The target is the acyl-coenzyme A thioesterase THEM4 from the bacterial division WOR-3, or possibly one domain of it: MPVKNSGNCFACGPNNEHGLRLDIRPNTEGVEFVFTPPARFQGWDGIVHGGIVSTLLDELIAWACSDRGFEAVTGELVVRFRKPLPVGRPVRGIGRIVREKGRLLVGESRLLDEAGETIAEAGGKMMKA

The starting binder is a nanobody (VHH): EVQLVESGGGLVQPGGSLRLSCTTSTSISSFYRMGWYRQAPGKQRELVASIVRGIRPYYADSMKGRFTISRDNARNTVFLEMNNLTTEDTAVYYCNAATRLASRIFQNYWGQGTQVTVSS

The two are predicted to dock like this:
Amino acid sequence: MPVKNSGNCFACGPNNEHGLRLDIRPNTEGVEFVFTPPARFQGWDGIVHGGIVSTLLDELIAWACSDRGFEAVTGELVVRFRKPLPVGRPVRGIGRIVREKGRLLVGESRLLDEAGETIAEAGGKMMKA
Amino acid sequence: EVQLVESGGGLVQPGGSLRLSCTTSTSISSFYRMGWYRQAPGKQRELVASIVRGIRPYYADSMKGRFTISRDNARNTVFLEMNNLTTEDTAVYYCNAATRLASRIFQNYWGQGTQVTVSS
């Protein structure tokens, strides 16, 4: 399944003026970012919308695939929300690929608060394009 | 213009070893990712190994334990050490380098390839 990226990705695209514009970087185990969600991303007052949390977690896994040279499409994302993510507070995201079989890449991602405690986490099944 | 030049291919018996080299015309520290791909006759090009910023190697499952990717920044060279080769490893091996343009958008560069033939 061929895919294209013109810089308009909602999560990390520089050309999407309404997107998150995440700055994702590699590390020794996978990828990471630090992001401070603005209030416009809230669901309930002061709390980042669960869909935005899911987008953060999905993008970490997608970047981990891209680091290996694979463009991949999310086939399944299972998100566990441990506690609310407040708007205006920095969150650290980490992601990695933990298994590969054929066209399947299995990834994990996690959001950490300033104290290093898990805000939310995900497992994803990604299909190579 | 970025140029990648592979060398080290050849004929080898099953169980043998080869070391492929890829020399770049620009500093390899400027690339986000370098890697090796291969293409056997009648098959699609497939990733063999890659390395992100020289800090994290990756290997396709069928190559794990047999192949090693490494870099020599001073010589602008990336290597692929191939051990315990089988006839299934017969292919043209291509060097790849990628620069990050933005986000997950990369400019890819490819060498012309070097033939590896595993035959008794």

The site spans a helical stretch of the target bearing Glu59, Trp63, Ser66, Asp67 and Arg68, along with loops around Asn5, Cys12, Pro14 and Pro26 and strand residues such as Glu100. Numbering runs sequentially along each chain, without an antibody scheme. All structures here are modeled, so every effect on binding is a prediction and not a measurement.

Each round makes replacements in the nanobody and compares the result with the baseline, the best design so far.

What does R56G/R104P do? In CDR2, Arg56 forms a salt bridge with the target's Asp67 and hydrogen-bonds to the backbone of Asn27 and Gly30. In CDR3, Arg104 pairs with the target's Glu59 and lies against Ala62, Trp63 and Ser66.

Prediction: The pair strongly destabilizes the complex, and no reliable binding mode emerges. Losing both salt bridges is a plausible cause, though the two effects cannot be separated.

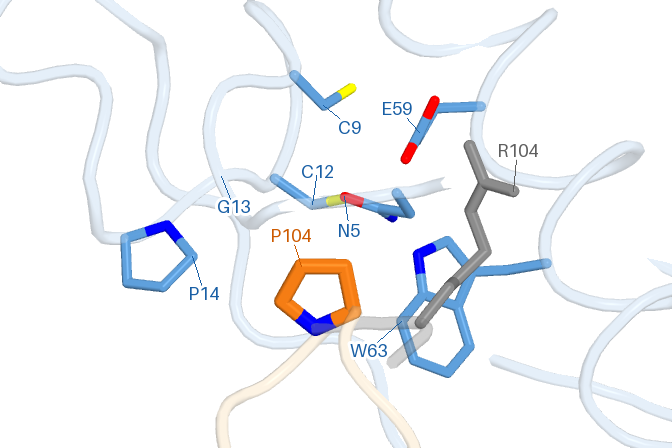
R104P near the target's Glu59 and Trp63, with the old side chain gray, the new one orange and target residues blue. In every panel, a dashed line is a polar contact in that particular model; the text goes by what most predictions agree on, which may be fewer bonds.

How does S103A/I105M compare? Ser103 hydrogen-bonds to the backbone of the target's Cys12, while Ile105 rests on its Asn5 and Ser6.

Prediction: Stability is about the same, and the baseline stays. Ala103 loses the hydrogen bond but touches the target's Cys12 and Trp63, and Met105 extends to Gly7. The serine's bond may be dispensable, or the new packing may offset its loss.

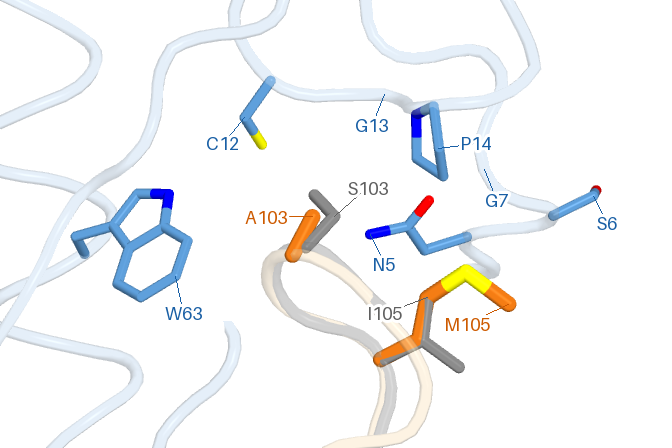
S103A/I105M beside the target's Asn5, Ser6, Cys12 and Trp63.

What about V52I? Val52, in CDR2, sits against the target's Pro26 and Asp67.

Prediction: The complex is essentially as stable as before. Ile52 meets the same partners, while the binder's Tyr58 loses packing against the target's Phe70 and Glu100. The extra carbon seems to fit without helping, and is not kept.

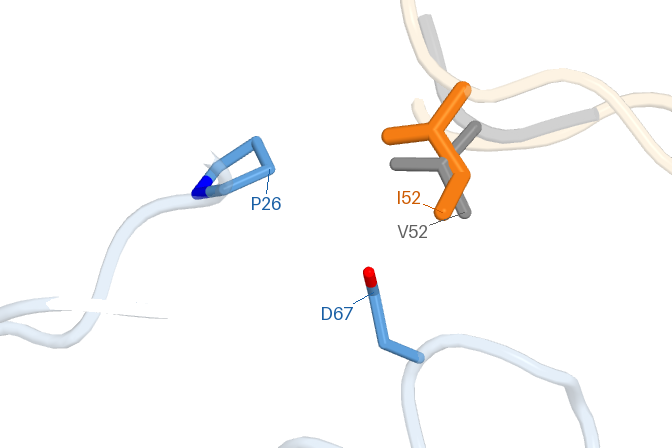
V52I with the target's Pro26 and Asp67.

What happens with I105F? The ring replaces the branched side chain lying on the target's Asn5 and Ser6.

Prediction: The replacement destabilizes the complex. Phe105 only grazes Asn5, which suggests that CDR3, as it stands, cannot lay a rigid ring against this target loop.

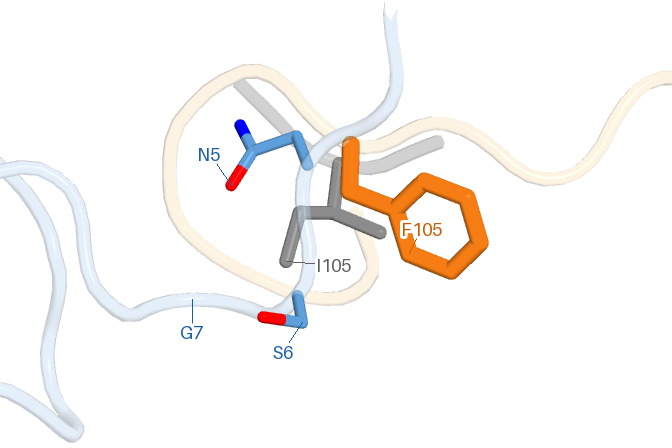
I105F next to the target's Asn5, Ser6 and Gly7.

Where does R104V/I105H lead? It changes both the arginine paired with the target's Glu59 and the isoleucine on Asn5 and Ser6.

Prediction: The complex is greatly destabilized, with no dependable pose. Valine has neither the reach nor the charge to engage Glu59, although the histidine may share the blame.

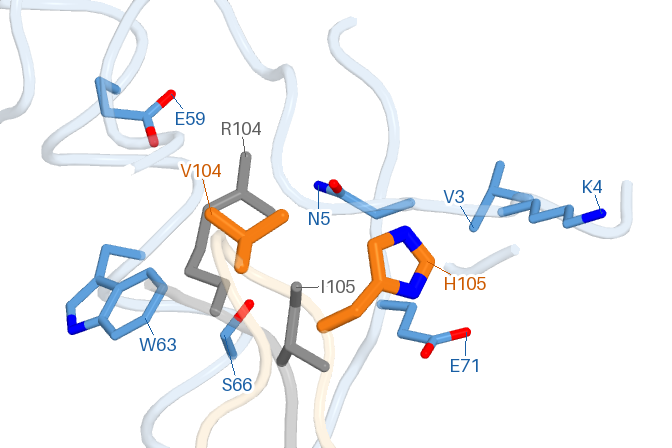
R104V/I105H among the target's Asn5, Glu59, Trp63 and Ser66.

What is the effect of S103G? It removes the side chain at the position that hydrogen-bonds to the target's Cys12.

Prediction: Little changes, and the baseline holds. Gly103 only brushes Cys12 and Trp63, and the binder's Tyr32 gains a hydrogen bond to that tryptophan. Again, the serine appears to be optional.

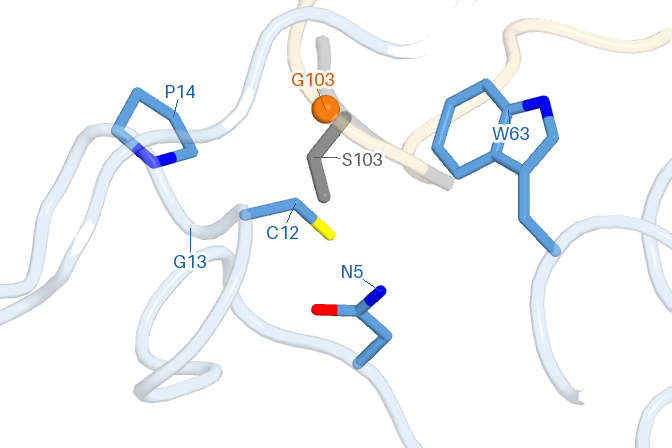
S103G near the target's Cys12, Pro14 and Trp63.

How does A102G/F106K/N108Q fare? Ala102 touches the target's Pro14, Phe106 leans on its Trp63, and Asn108 has no lasting target contact.

Prediction: Together they sharply destabilize the complex, leaving its arrangement uncertain. Trading an aromatic neighbor of Trp63 for a charged lysine is a reasonable suspect, but this round does not isolate it.

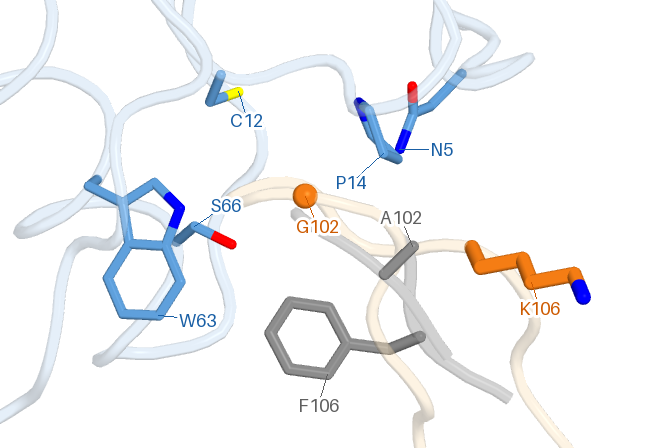
A102G/F106K with the target's Pro14, Trp63 and Ser66.

What follows from R33Y? Arg33, in CDR1, hydrogen-bonds to the backbone of the target's Ser66.

Prediction: This single replacement severely destabilizes the complex, and the model finds no convincing pose. A long, flexible arginine is well suited to reaching backbone carbonyls near the end of a helix, and a stiff, neutral tyrosine probably cannot do the same.

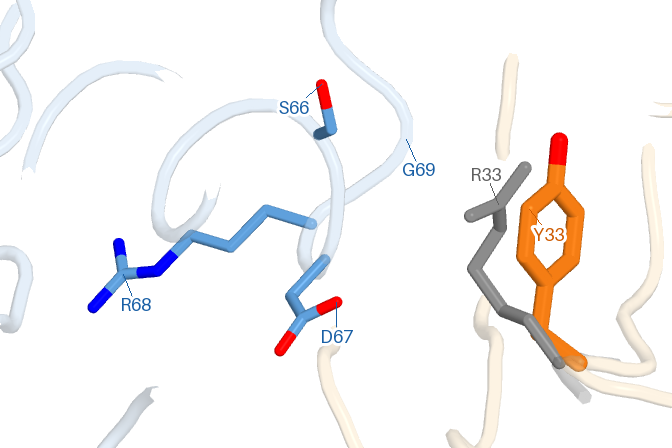
R33Y facing the target's Ser66, Asp67, Arg68 and Gly69.

What does V52I/R104D bring? Val52 contacts the target's Pro26 and Asp67, and Arg104 supplies the positive charge opposite its Glu59.

Prediction: Stability falls steeply, with no trustworthy binding mode. Since V52I alone was neutral, the evidence points to R104D, which would set a negative charge against Glu59 and shorten the side chain running along Trp63.

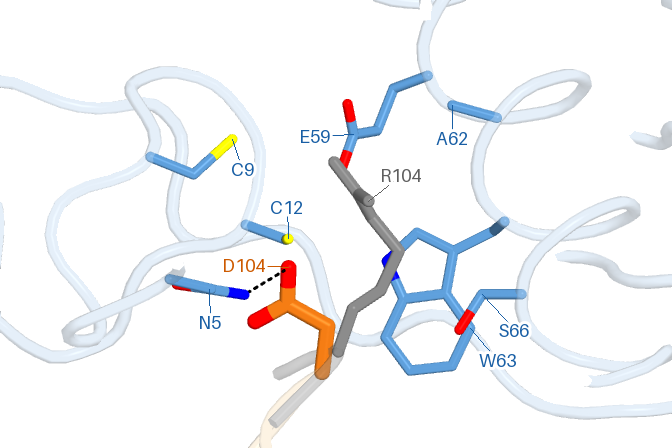
R104D near the target's Glu59, Ala62, Trp63 and Ser66.

How about Y58W/R104L? Tyr58, in CDR2, contacts the target's Arg68 and Phe70 and hydrogen-bonds to its Glu100. Arg104 has its usual partners, Glu59 and the adjoining helix surface.

Prediction: The combination heavily destabilizes the complex, and the pose is unresolved. Leucine could offer packing but no salt bridge. The bulkier Trp58 may also hurt, yet every design lacking Arg104 has fared this way.

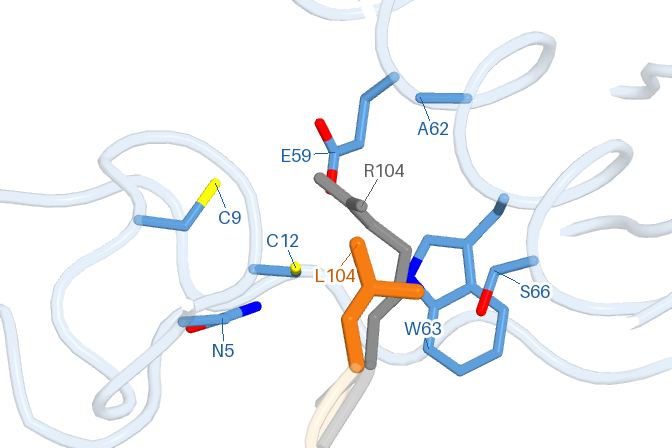
R104L opposite the target's Glu59, Ala62, Trp63 and Ser66.

What comes of P57T? Pro57 lies in CDR2 and makes no persistent contact with the target.

Prediction: The replacement stabilizes the complex and joins the baseline. Thr57 also stays off the target, but the binder's Arg33 gains a hydrogen bond to the Asp67 backbone, its Tyr32 reaches Trp63, and its Ile55 reaches Pro26. The effect looks indirect: removing proline's backbone constraint may let neighboring residues settle more closely.

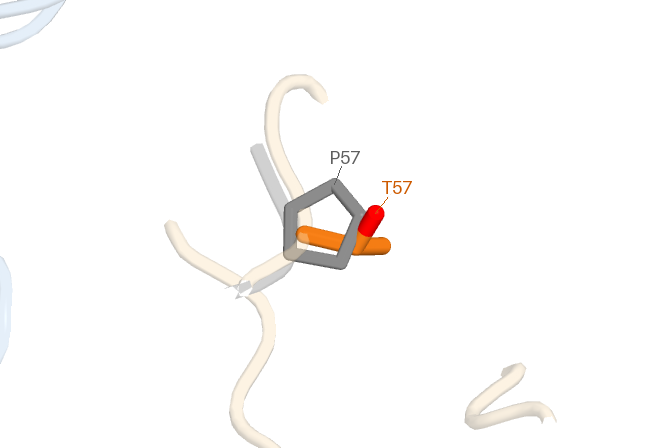
P57T, with no target residue close enough to be drawn.

What does A102G/S103G/I105F do on this baseline? The old residues meet the target's Pro14, Cys12, and Asn5 and Ser6, respectively.

Prediction: The trio stabilizes the complex and is carried forward. The glycines hardly touch the target, but Phe105 now covers Asn5, Ser6, Gly7 and Pro14. The binder's Ser50 gains a hydrogen bond to the Arg68 backbone, although its Phe106 leaves Trp63 and its Arg33 loses the bond to Asp67.

I105F was unfavorable alone, so context matters. The glycines may give CDR3 the freedom to seat the ring, though Thr57 is also new since that round.

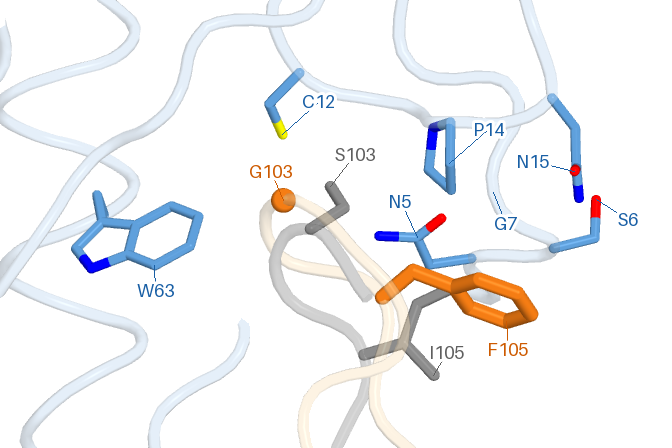
I105F and S103G with the target's Asn5, Ser6, Gly7, Cys12 and Pro14.

What happens under G102L/F105D/F106E? Gly102 skims the target's Cys12 and Pro14, Phe105 covers the loop around Asn5, and Phe106 lightly touches Ser66.

Prediction: These replacements strongly destabilize the complex, and no credible pose remains. Two new acids on the loop that approaches the target's Glu59 could be repelled, and leucine could crowd Pro14. Their separate costs are unknown.

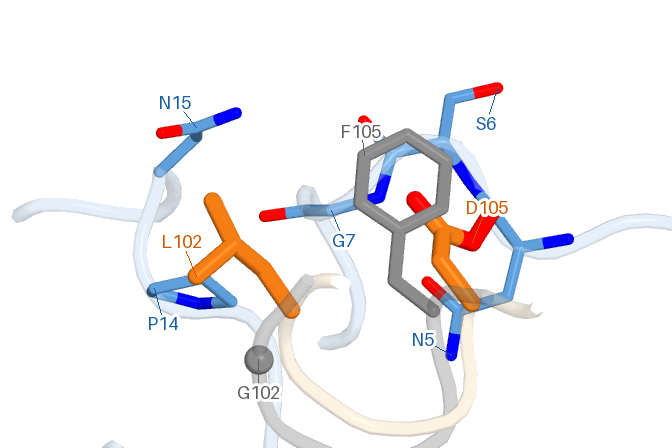
F105D and G102L near the target's Asn5, Ser6, Gly7 and Pro14.

How does M34I/V52I/F105V perform? Met34 has no regular target contact, Val52 meets the target's Pro26 and Asp67, and Phe105 spans Asn5 to Gly7 as well as Pro14.

Prediction: The set destabilizes the complex. Val105 reaches only Asn5, Ile52 keeps only Asp67, and the binder's Tyr32 and Ser50 lose hydrogen bonds, though its Arg33 regains one. Reduced coverage by a small nonpolar residue at 105 may contribute, but the other replacements could too.

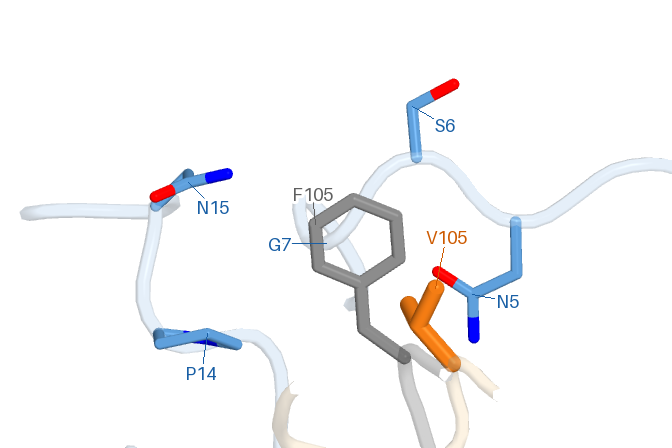
F105V beside the target's Asn5, Ser6, Gly7 and Pro14.

What is the result of Y58E/F105N? One ring lies against the target's Arg68, Phe70 and Glu100, and the other against its Asn5 loop and Pro14.

Prediction: The pair stabilizes the complex and becomes the baseline. Glu58 forms a salt bridge with the target's Arg68, despite sitting near the like-charged Asp67, and Asn105 hydrogen-bonds to the Asn5 backbone. The binder's Arg33 and framework Tyr37 also gain backbone hydrogen bonds, to Asp67 and Arg68 respectively. Well-matched polar contacts seem to outweigh the lost ring packing, but neither replacement can be credited alone.

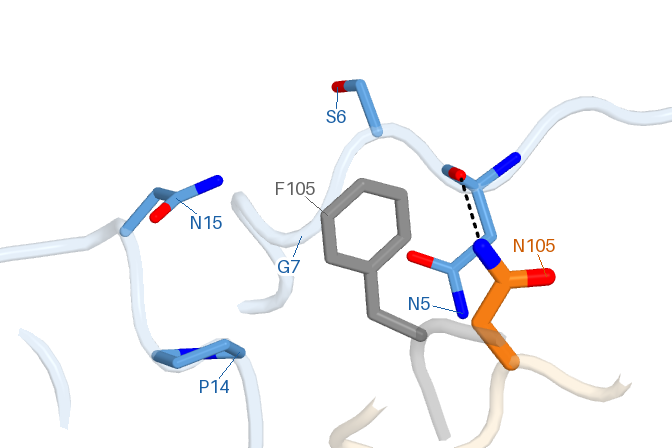
F105N with the target's Asn5, Ser6, Gly7 and Pro14.

Where does R33Q/E58Q take the design? Arg33 now hydrogen-bonds to the backbone of the target's Ser66 and Asp67, and Glu58 pairs with its Arg68.

Prediction: The complex is destabilized by a wide margin. Gln33 makes only glancing contact from Ser66 to Gly69, and Gln58 trades the salt bridge for a hydrogen bond to the Asp67 backbone. Both losses could matter, and the first agrees with R33Y in suggesting that arginine is hard to replace here.

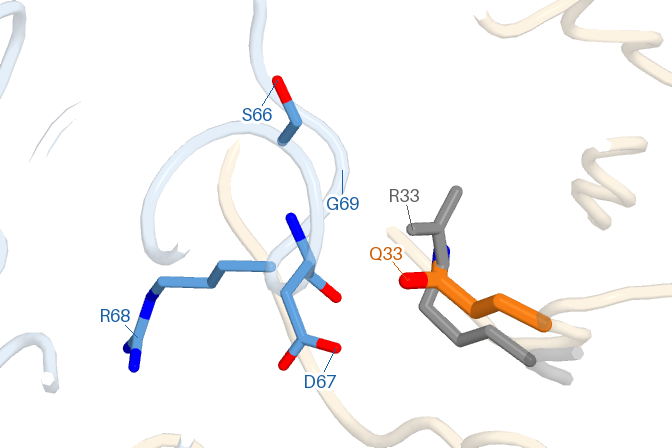
R33Q by the target's Ser66, Asp67, Arg68 and Gly69.

What does Y32F change? Tyr32, in CDR1, rests on the target's Pro26 and Asp67 and hydrogen-bonds to the latter.

Prediction: Removing the hydroxyl destabilizes the complex. Phe32 still meets Pro26 and now touches Trp63, but no longer engages Asp67. Ring packing apparently does not make up for that hydrogen bond.

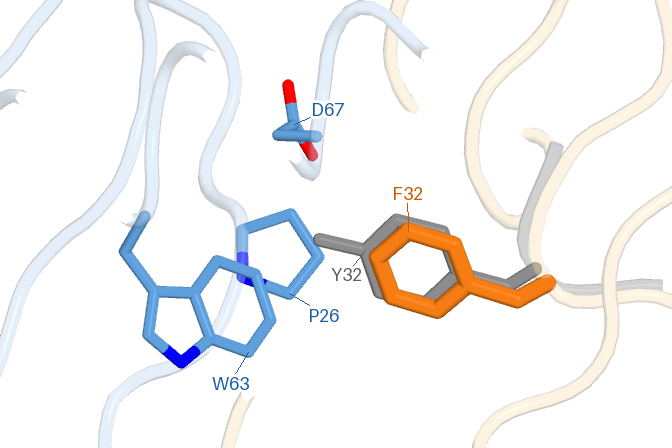
Y32F among the target's Pro26, Trp63 and Asp67.

And what of Y32L/G103L? Tyr32 links the target's Pro26 and Asp67, while Gly103 passes lightly over its Cys12, Pro14 and Trp63.

Prediction: The complex is greatly destabilized. Leu32 has no sustained target contact, Leu103 touches Pro14, and the binder's Arg33 and Arg56 each lose some packing. Losing the ring along with the hydroxyl may explain a larger drop than with Y32F, though bulk at 103 could add to it.

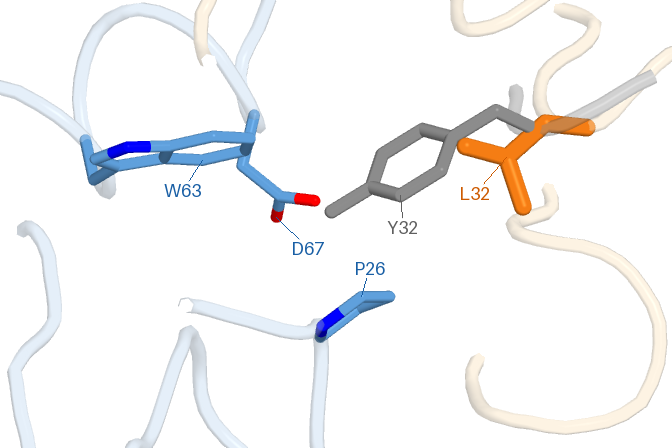
Y32L near the target's Pro26, Trp63 and Asp67.

The best design overall carries P57T/Y58E/A102G/S103G/I105N and is predicted to form a much more stable complex than the starting nanobody, with a confidently modeled interface.

Its sequence is: EVQLVESGGGLVQPGGSLRLSCTTSTSISSFYRMGWYRQAPGKQRELVASIVRGIRTEYADSMKGRFTISRDNARNTVFLEMNNLTTEDTAVYYCNAATRLGGRNFQNYWGQGTQVTVSS

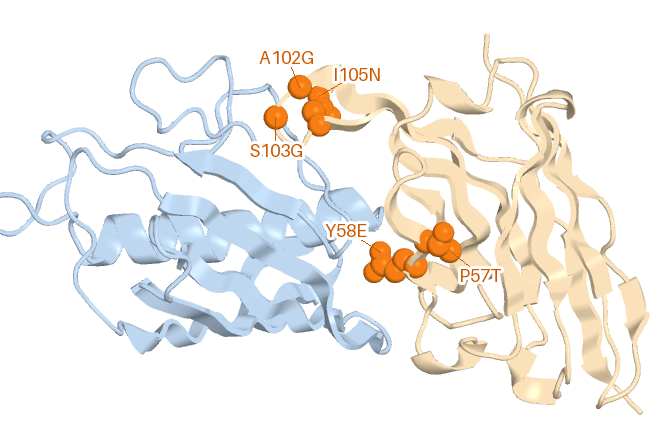
The final complex, with the target pale blue, the binder pale orange and side chains that differ from the start shown as orange spheres.

For this target, the predictions favor a binder that matches the charges and exposed backbone of the helical stretch. The binder's Arg33 should reach the backbone of the target's Ser66 and Asp67, and its Tyr32 should offer a ring to Pro26 and a hydroxyl to Asp67. Single replacements support both. Arg104, pairing with the target's Glu59 and lying along Trp63, also appears central, although it was never changed alone. Arg56 opposite the target's Asp67 and Glu58 opposite its Arg68 complete the charge pattern, on less direct evidence.

Around that core, the predictions favor threonine over proline at binder position 57, small residues at 102 and 103, and an aromatic at 106 beside the target's Trp63. Position 105 depends on its surroundings, with asparagine bonding to the target's Asn5 backbone in the best design. The framework contributes as well, with Tyr37 and Leu47 meeting the target's Arg68.

The changes to avoid are removing the binder's interface arginines or the Tyr32 hydroxyl and, judging from combined replacements, putting acids at 104 to 106 or bulky side chains at 102 and 103.